The target is a DUF1902 domain-containing protein from Rhizobiaceae.

Target sequence: MKTVSIIVRALWDEDAGVWVASSHDIDGLALGAETVELLEKKALAAITDLIELNGVDSDLPEIPIHFMAEHLAKIPNPAF

Starting antibody Fv (heavy chain H: and light chain L:, each numbered sequentially): VH: QVQLVQSGAEVKKPGASVKVSCKAFGYTFTSHYIHWVRQAPGQGLEWVGWILILLDDTNYAQKFQGRVTMTRDTSISTAYMELSRLRSDDTAVYYCARFGYGATPEVRTHYWGQGTMVTVSS VL: DIQMTQSPSSVSASVGDRVTIACRASQSISNELNWYQQRPGKAPQLLIYAASNLMSGVPSRFSGSGSGTDFTLTINSLQPEDFATYYCQQELSDTNTFGGGTKLEIK

Backbone model:
Amino acid sequence: MKTVSIIVRALWDEDAGVWVASSHDIDGLALGAETVELLEKKALAAITDLIELNGVDSDLPEIPIHFMAEHLAKIPNPAF
Amino acid sequence: QVQLVQSGAEVKKPGASVKVSCKAFGYTFTSHYIHWVRQAPGQGLEWVGWILILLDDTNYAQKFQGRVTMTRDTSISTAYMELSRLRSDDTAVYYCARFGYGATPEVRTHYWGQGTMVTVSS
Amino acid sequence: DIQMTQSPSSVSASVGDRVTIACRASQSISNELNWYQQRPGKAPQLLIYAASNLMSGVPSRFSGSGSGTDFTLTINSLQPEDFATYYCQQELSDTNTFGGGTKLEIK
């Protein structure tokens, strides 16, 4: 299956106090940073290295990267 | 084979400027940071800053704000560090480096230039 | 900038000894801590990334531990080639600060 884009998910790890990046579209992407902005920059460098090491099935001259930051929050249920 | 080759040693007087070059081989130059790290004789490592080549984005250690400028020329795969208003305590070996990121040793390899000695004396 | 404090500044030890080097961050850096080895006259070499992961080719006698603010590098069964200076470095923030270094001298 040709790669159309790479989705990178950034999740806040509340216990560690760090943003953590991962992806289902590229193996070996795991890294952390203080901010989402730094995490994205590190992820782009890491993805480039991973593709140079492992290749990618893509005809595109540039590979789109979808960088998505997620934070789970909870509120007490006011109807409980 | 990844390699960083730096310009030769420099001798400068206080108040002058120095521009050190770092030519990259064997990897996608535009997709990485180039870091600059210096080491005064007999002293520890001191991070000077980085440049993210693709975006021409820079970040400098507070100590060097206003005196350092990092640039690049992507047509010749070369990064530069210019330090101005030199003082005797700027005497050091200046290294360029490409740091790696990710979860495995294969992508974590850091590549260092050979270092450039900059001597500031009157 | 996040300050990195190493201790001790130097260590004298014999071949076969176990040596521990400490590194403390001024604020939490999670596990975003690297250890470098530098031999005289050479550029630094990355030994350990993300606090505890050994680089390829690094002997198993090296190990790293810690998270948050307190980290250690341990060398089990010290060998003559381990004579060098060791640096910690944080990379959690945009500024990549190094510790002051620990010089390991073989008795």

All structures and binding outcomes here were computed, and none was measured experimentally.

## Candidate 1: H:R98P

Proline replaced H:Arg98 in CDR-H3, which formed a salt bridge with target Asp49. Predicted binding was weaker than for the starting design, which remained the current lead. The variant could not be placed reliably on the target. Proline cannot pair with a carboxylate, and it may also have distorted the loop.

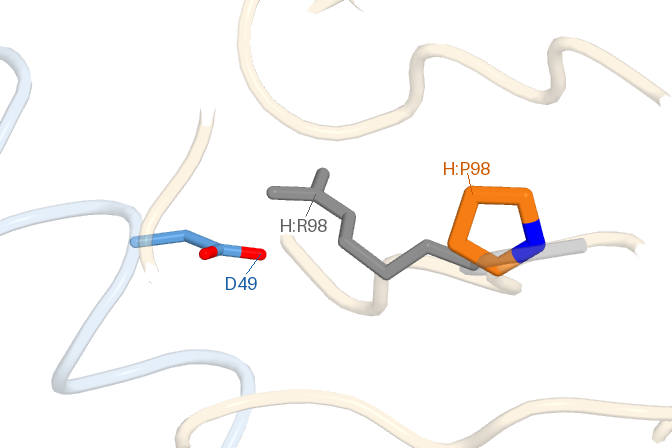
H:R98P near target Asp49, with the old side chain gray, the new one orange and the target blue. In every panel, a dashed line is a polar contact in that particular model; the text goes by what most predictions agree on, which may be fewer bonds.

## Candidate 2: H:T109K

H:Thr109 in CDR-H3, which had no consistent contact with the target, became lysine. Predicted binding was essentially unchanged, and the swap was not kept. Lysine found no steady partner either, suggesting that this position lay outside the interface.

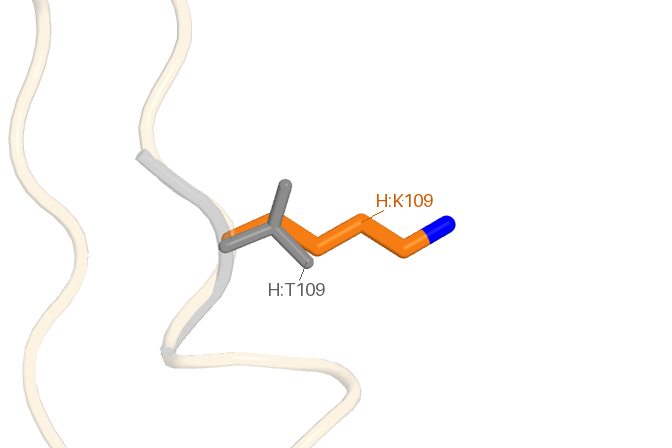
H:T109K, with no target residue close enough to draw.

## Candidate 3: H:S31Y and L:S93K

H:Ser31 in CDR-H1 hydrogen-bonded to target Thr48 and rested against it, while L:Ser93 in CDR-L3 only grazed target Glu34 and Leu38. With tyrosine and lysine in their places, the candidate was predicted to bind more weakly and was dropped. No dependable complex emerged. Tyrosine may have crowded the threonine, but neither swap was tested alone.

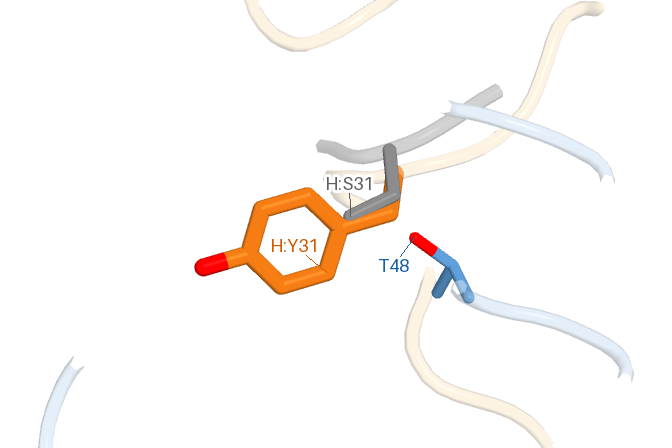
H:S31Y beside target Thr48.

## Candidate 4: H:L52F

Phenylalanine replaced H:Leu52 in CDR-H2, which lay against target Lys41. Predicted binding was much stronger, and this became the current lead. The ring kept that contact and reached target Leu44, probably covering the helix's nonpolar surface more fully. Elsewhere, H:His32, H:Asp57 and H:Ala103 gained packing against target Ala45, Lys41 and Gly28, respectively.

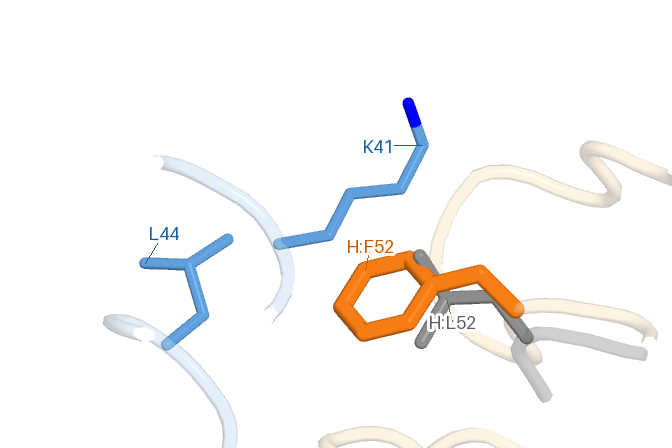
H:L52F with target Lys41 and Leu44.

## Candidate 5: H:Y101N

H:Tyr101 in CDR-H3, which leaned on target Lys42, became asparagine. This sharply reduced predicted binding, so tyrosine stayed. Asparagine touched target Leu31 and Ala46 instead. A small polar amide was probably a poor match for those nonpolar residues, and a poor substitute for a ring along the lysine's hydrocarbon stem.

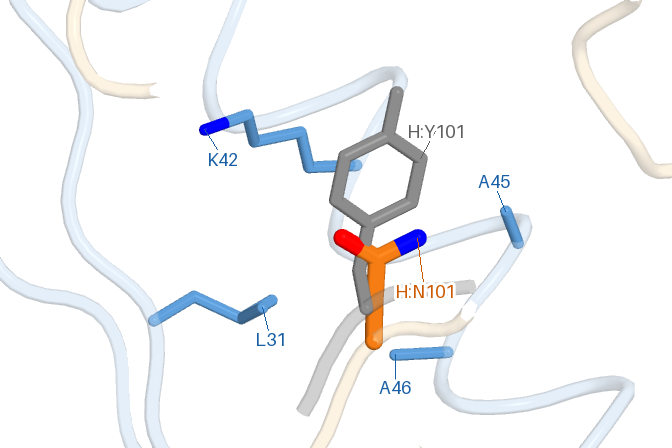
H:Y101N among target Leu31, Lys42, Ala45 and Ala46.

## Candidate 6: H:L55Y and L:E32L

H:Leu55 in CDR-H2, which only brushed target Lys41, became tyrosine. L:Glu32 in CDR-L1, which touched target Gly32 and formed a salt bridge with target Lys42, became leucine. The pair improved predicted binding, and both swaps entered the current lead.

H:Tyr55 hydrogen-bonded to target Glu40 and packed against Glu40, Lys41 and Leu44. L:Leu32 still touched target Gly32, while L:Glu91 took over the salt bridge. Some packing against target Val18, Gly28 and Ala33 was lost. Wider coverage of the helix may explain the gain, though the swaps' contributions were not separated.

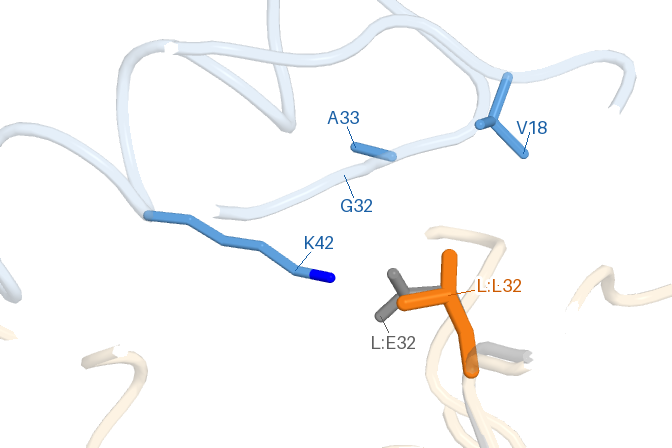
L:E32L with target Val18, Gly32, Ala33 and Lys42.

## Candidate 7: H:T28H and H:S31I

In CDR-H1, H:Thr28 and H:Ser31 both touched target Thr48, and they hydrogen-bonded to target Glu52 and Thr48, respectively. Swapping them for histidine and isoleucine weakened predicted binding, and neither was kept. Histidine preserved the bond to target Glu52, whereas isoleucine reached target Leu44 but gave up the bond to Thr48. The salt bridge from L:Glu91 also disappeared. Losing the serine hydroxyl was a plausible cause, although either swap could have been responsible.

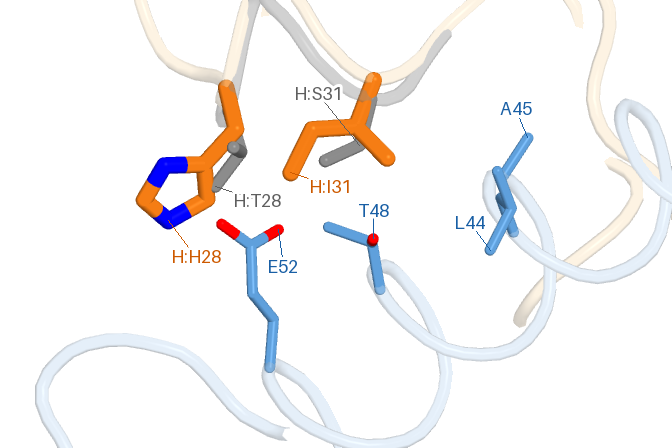
H:T28H and H:S31I with target Leu44, Ala45, Thr48 and Glu52.

## Candidate 8: H:F52D

Aspartate replaced H:Phe52, which covered target Lys41 and Leu44. The candidate was predicted to bind far more weakly, and the current lead stood. Aspartate made no lasting contact despite the nearby lysine, and CDR-H1 lost hydrogen bonds to target Thr48 and Glu52. The site appeared to need nonpolar bulk more than an opposite charge.

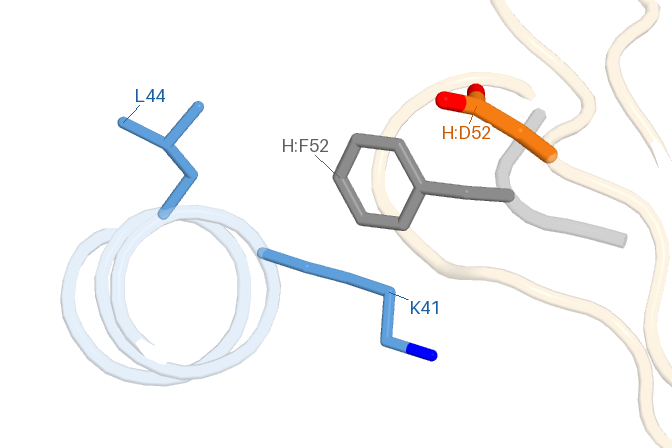
H:F52D with target Lys41 and Leu44.

## Candidate 9: L:E91D

L:Glu91 in CDR-L3 held target Lys42 through a backbone hydrogen bond and a salt bridge. Shortening it to aspartate left predicted binding about the same, so glutamate stayed. Both interactions survived, suggesting that either acid could reach the lysine.

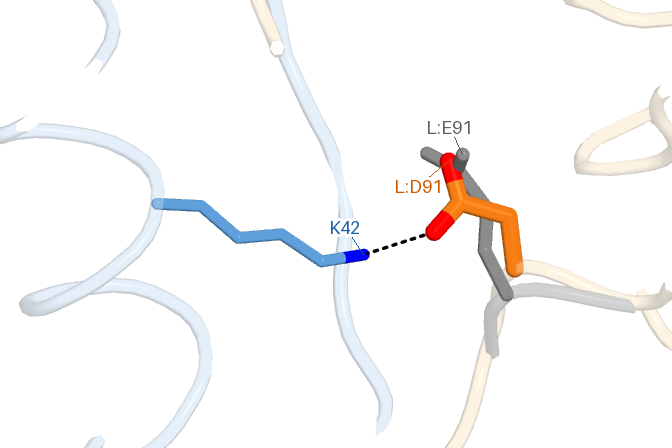
L:E91D beside target Lys42.

## Candidate 10: H:Y33F

This swap removed the hydroxyl from H:Tyr33 in CDR-H1, which sat against target Lys41 and Lys42. The candidate was predicted to bind more tightly and became the current lead. Phenylalanine kept those contacts and added target Leu38, although L:Glu91 lost its salt bridge. A wholly nonpolar ring probably suited the patch formed by the leucine and the lysine stems.

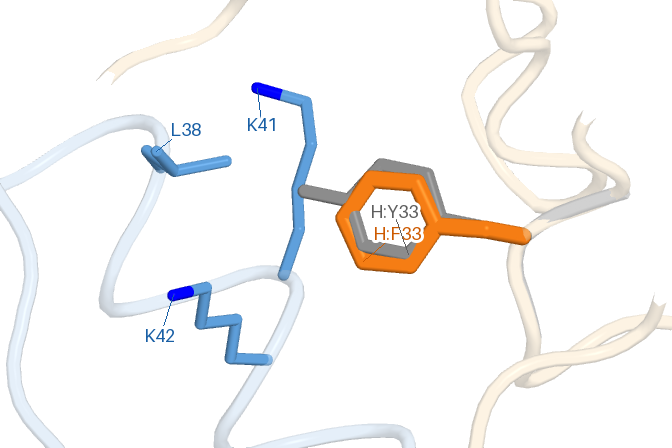
H:Y33F with target Leu38, Lys41 and Lys42.

## Candidate 11: H:Y55W

Tryptophan replaced H:Tyr55, which hydrogen-bonded to target Glu40 and covered Glu40, Lys41 and Leu44. Predicted binding held level, and tyrosine was retained. The larger ring covered the same residues without the hydrogen bond, so its extra size seemed to offer no net benefit.

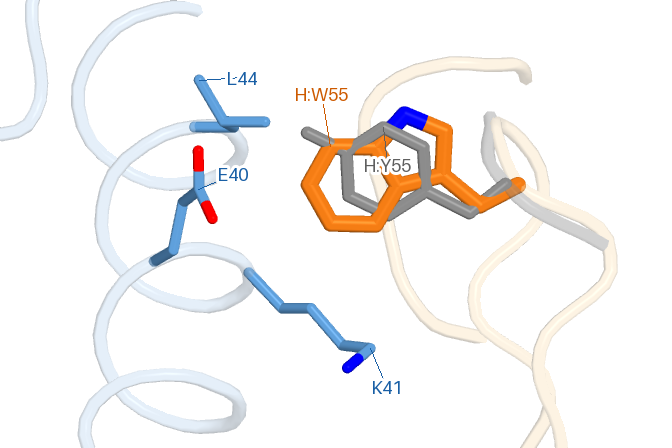
H:Y55W with target Glu40, Lys41 and Leu44.

## Candidate 12: H:F33Q

H:Phe33, nestled against target Leu38, Lys41 and Lys42, became glutamine. Predicted binding was greatly reduced, and the swap was discarded. Glutamine only skimmed target Leu38 and Lys42. H:Trp50 and H:Phe52 picked up contacts on that patch, while H:Ser31 lost its hydrogen bonds to target Ala45 and Thr48. The ring may therefore have helped seat all of CDR-H1.

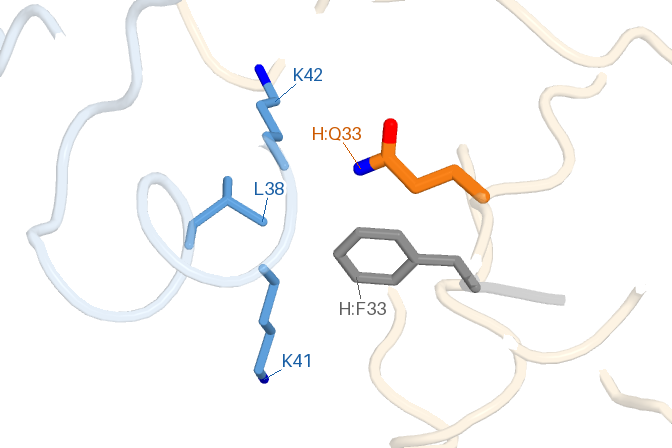
H:F33Q with target Leu38, Lys41 and Lys42.

## Candidate 13: L:L92Y

Tyrosine replaced L:Leu92 in CDR-L3, which touched target Val18 and Glu34 and shared a backbone hydrogen bond with the latter. There was no clear change in predicted binding, so leucine stayed. Tyrosine kept these contacts and bonded to the backbone of target Gly17, but H:Ala103 lost its backbone bond to target Gly28. The changes may have offset each other.

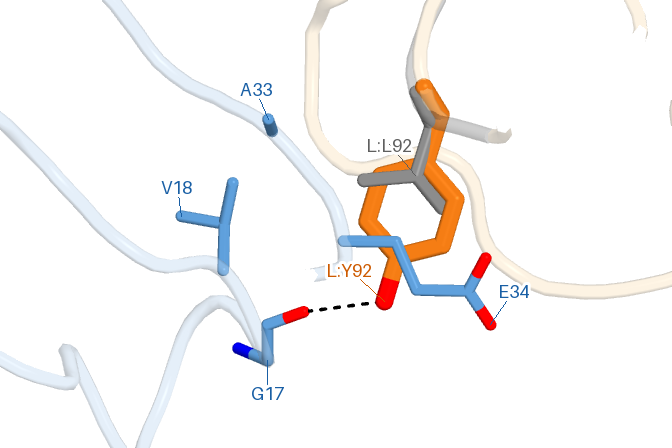
L:L92Y with target Gly17, Val18, Ala33 and Glu34.

## Candidate 14: H:Y101V and L:E91S

H:Tyr101 packed against target Lys42, and L:Glu91 bonded to the same lysine through its backbone. With valine and serine in their places, predicted binding was weaker, and both swaps were dropped. Valine touched target Lys42, Ala45 and Ala46, and serine kept the backbone bond. However, H:Ala103 lost its bond to target Gly28, and H:Glu106 left target Leu53. Loss of the ring was a likely cause given candidate 5, though serine may have contributed.

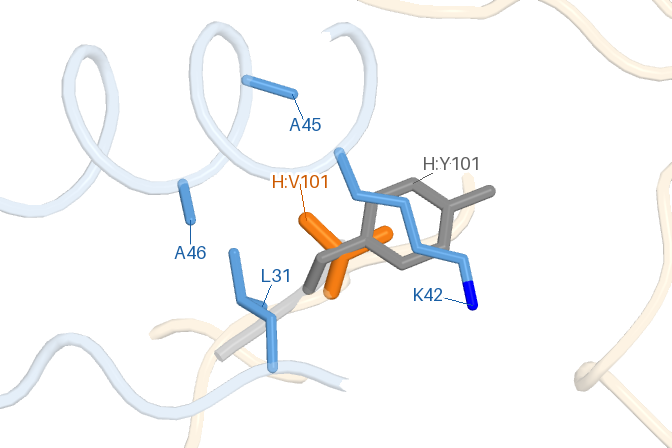
H:Y101V among target Leu31, Lys42, Ala45 and Ala46.

## Candidate 15: L:E91D

Aspartate again replaced L:Glu91, which now held target Lys42 only through its backbone. Predicted binding was effectively unchanged, and the current lead stood. The bond persisted, as expected for an interaction that does not use the side chain.

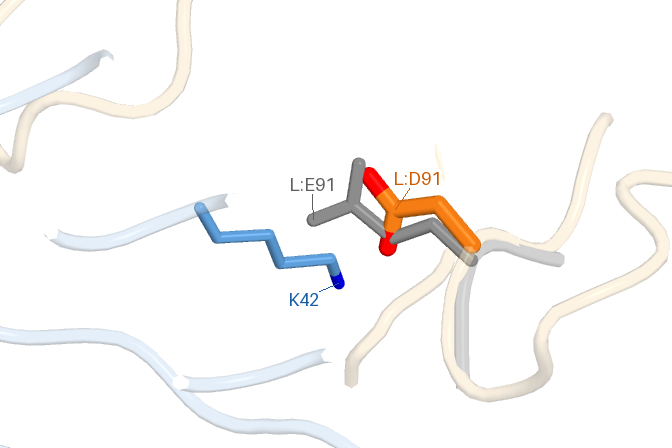
L:E91D next to target Lys42.

## Candidate 16: H:H32Q and L:L32I

H:His32 in CDR-H1 touched target Ala45, Thr48 and Asp49 and hydrogen-bonded to Asp49, while L:Leu32 lay on target Gly32. Swapping in glutamine and isoleucine gave similar predicted binding, and neither was carried forward. Glutamine kept the bond to target Asp49 and added one to the Ala45 backbone, and isoleucine still covered the glycine. Each seemed to preserve its predecessor's main role.

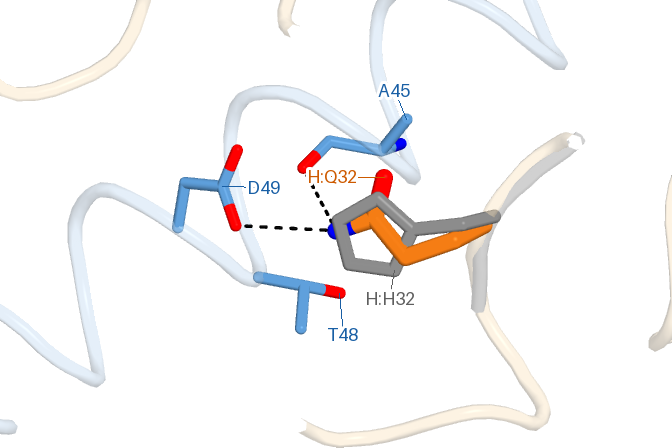
H:H32Q with target Ala45, Thr48 and Asp49.

## Candidate 17: H:L54I

H:Leu54 in CDR-H2, in marginal contact with target Leu44, became isoleucine. The candidate was predicted to bind about as tightly as the current lead and was not adopted. Isoleucine had no consistent contact, suggesting that this position contributed little.

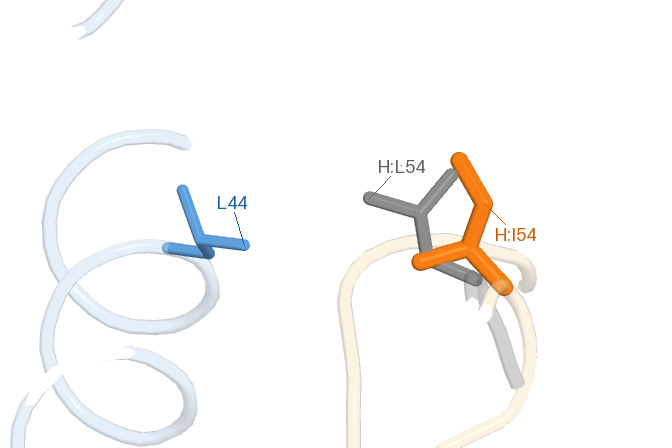
H:L54I near target Leu44.

## Candidate 18: H:Y55F

Phenylalanine replaced H:Tyr55, which bonded to target Glu40 and lay across Glu40, Lys41 and Leu44. Predicted binding stayed much the same, and tyrosine remained. The packing survived without the hydrogen bond, as it had with tryptophan, implying that the hydroxyl was dispensable.

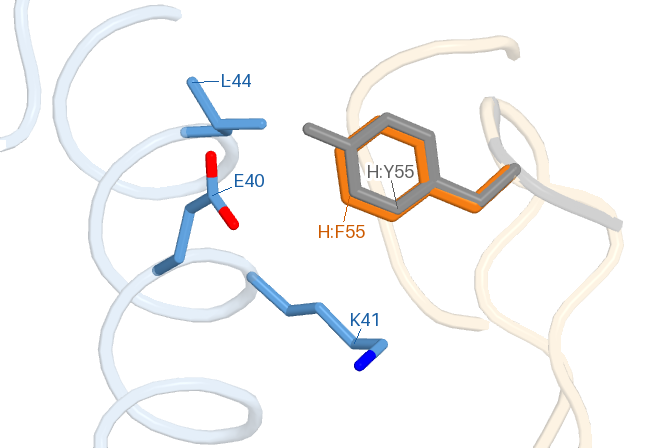
H:Y55F with target Glu40, Lys41 and Leu44.

## What the predictions favored

The best design was candidate 10, which carried H:Y33F, H:L52F, H:L55Y and L:E32L. It was predicted to bind far more tightly than the start, with a confidently modelled interface.

Final sequence: VH: QVQLVQSGAEVKKPGASVKVSCKAFGYTFTSHFIHWVRQAPGQGLEWVGWIFILYDDTNYAQKFQGRVTMTRDTSISTAYMELSRLRSDDTAVYYCARFGYGATPEVRTHYWGQGTMVTVSS VL: DIQMTQSPSSVSASVGDRVTIACRASQSISNLLNWYQQRPGKAPQLLIYAASNLMSGVPSRFSGSGSGTDFTLTINSLQPEDFATYYCQQELSDTNTFGGGTKLEIK

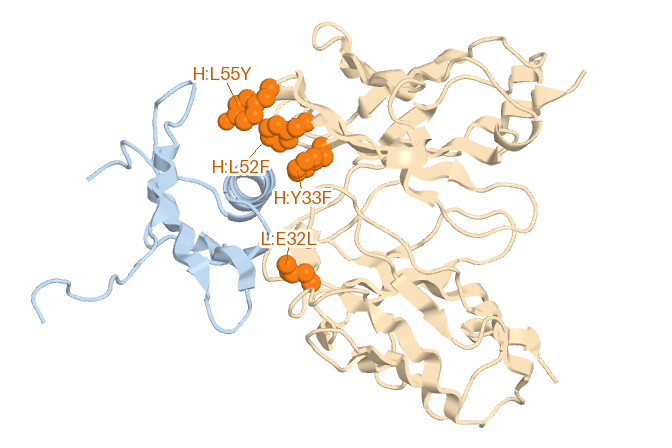
The final complex, with the target pale blue, the binder pale orange and the side chains that differ from the start as orange spheres.

The predictions favored aromatic rings along the target helix, where Leu38, Leu44 and the stems of Lys41 and Lys42 offered a nonpolar surface. Phenylalanine was the best residue tried at H:33 and H:52, and tyrosine the best at H:101. At H:55, tyrosine, phenylalanine and tryptophan served about equally.

Around those rings, the favored design kept polar partners: H:Arg98 and H:His32 for target Asp49, the small H:Ser31 for target Thr48, and H:Asp57, which was never varied, for target Lys41. L:91 and L:92 supplied backbone hydrogen bonds and tolerated the single swaps tried, while L:32 accommodated an aliphatic side chain over target Gly32.

Above all, the predictions argued against trading the rings at H:33, H:52 or H:101 for amides or acids, even beside a lysine. They also disfavored proline at H:98 and, less certainly because the evidence came from paired swaps, bulky residues at H:31.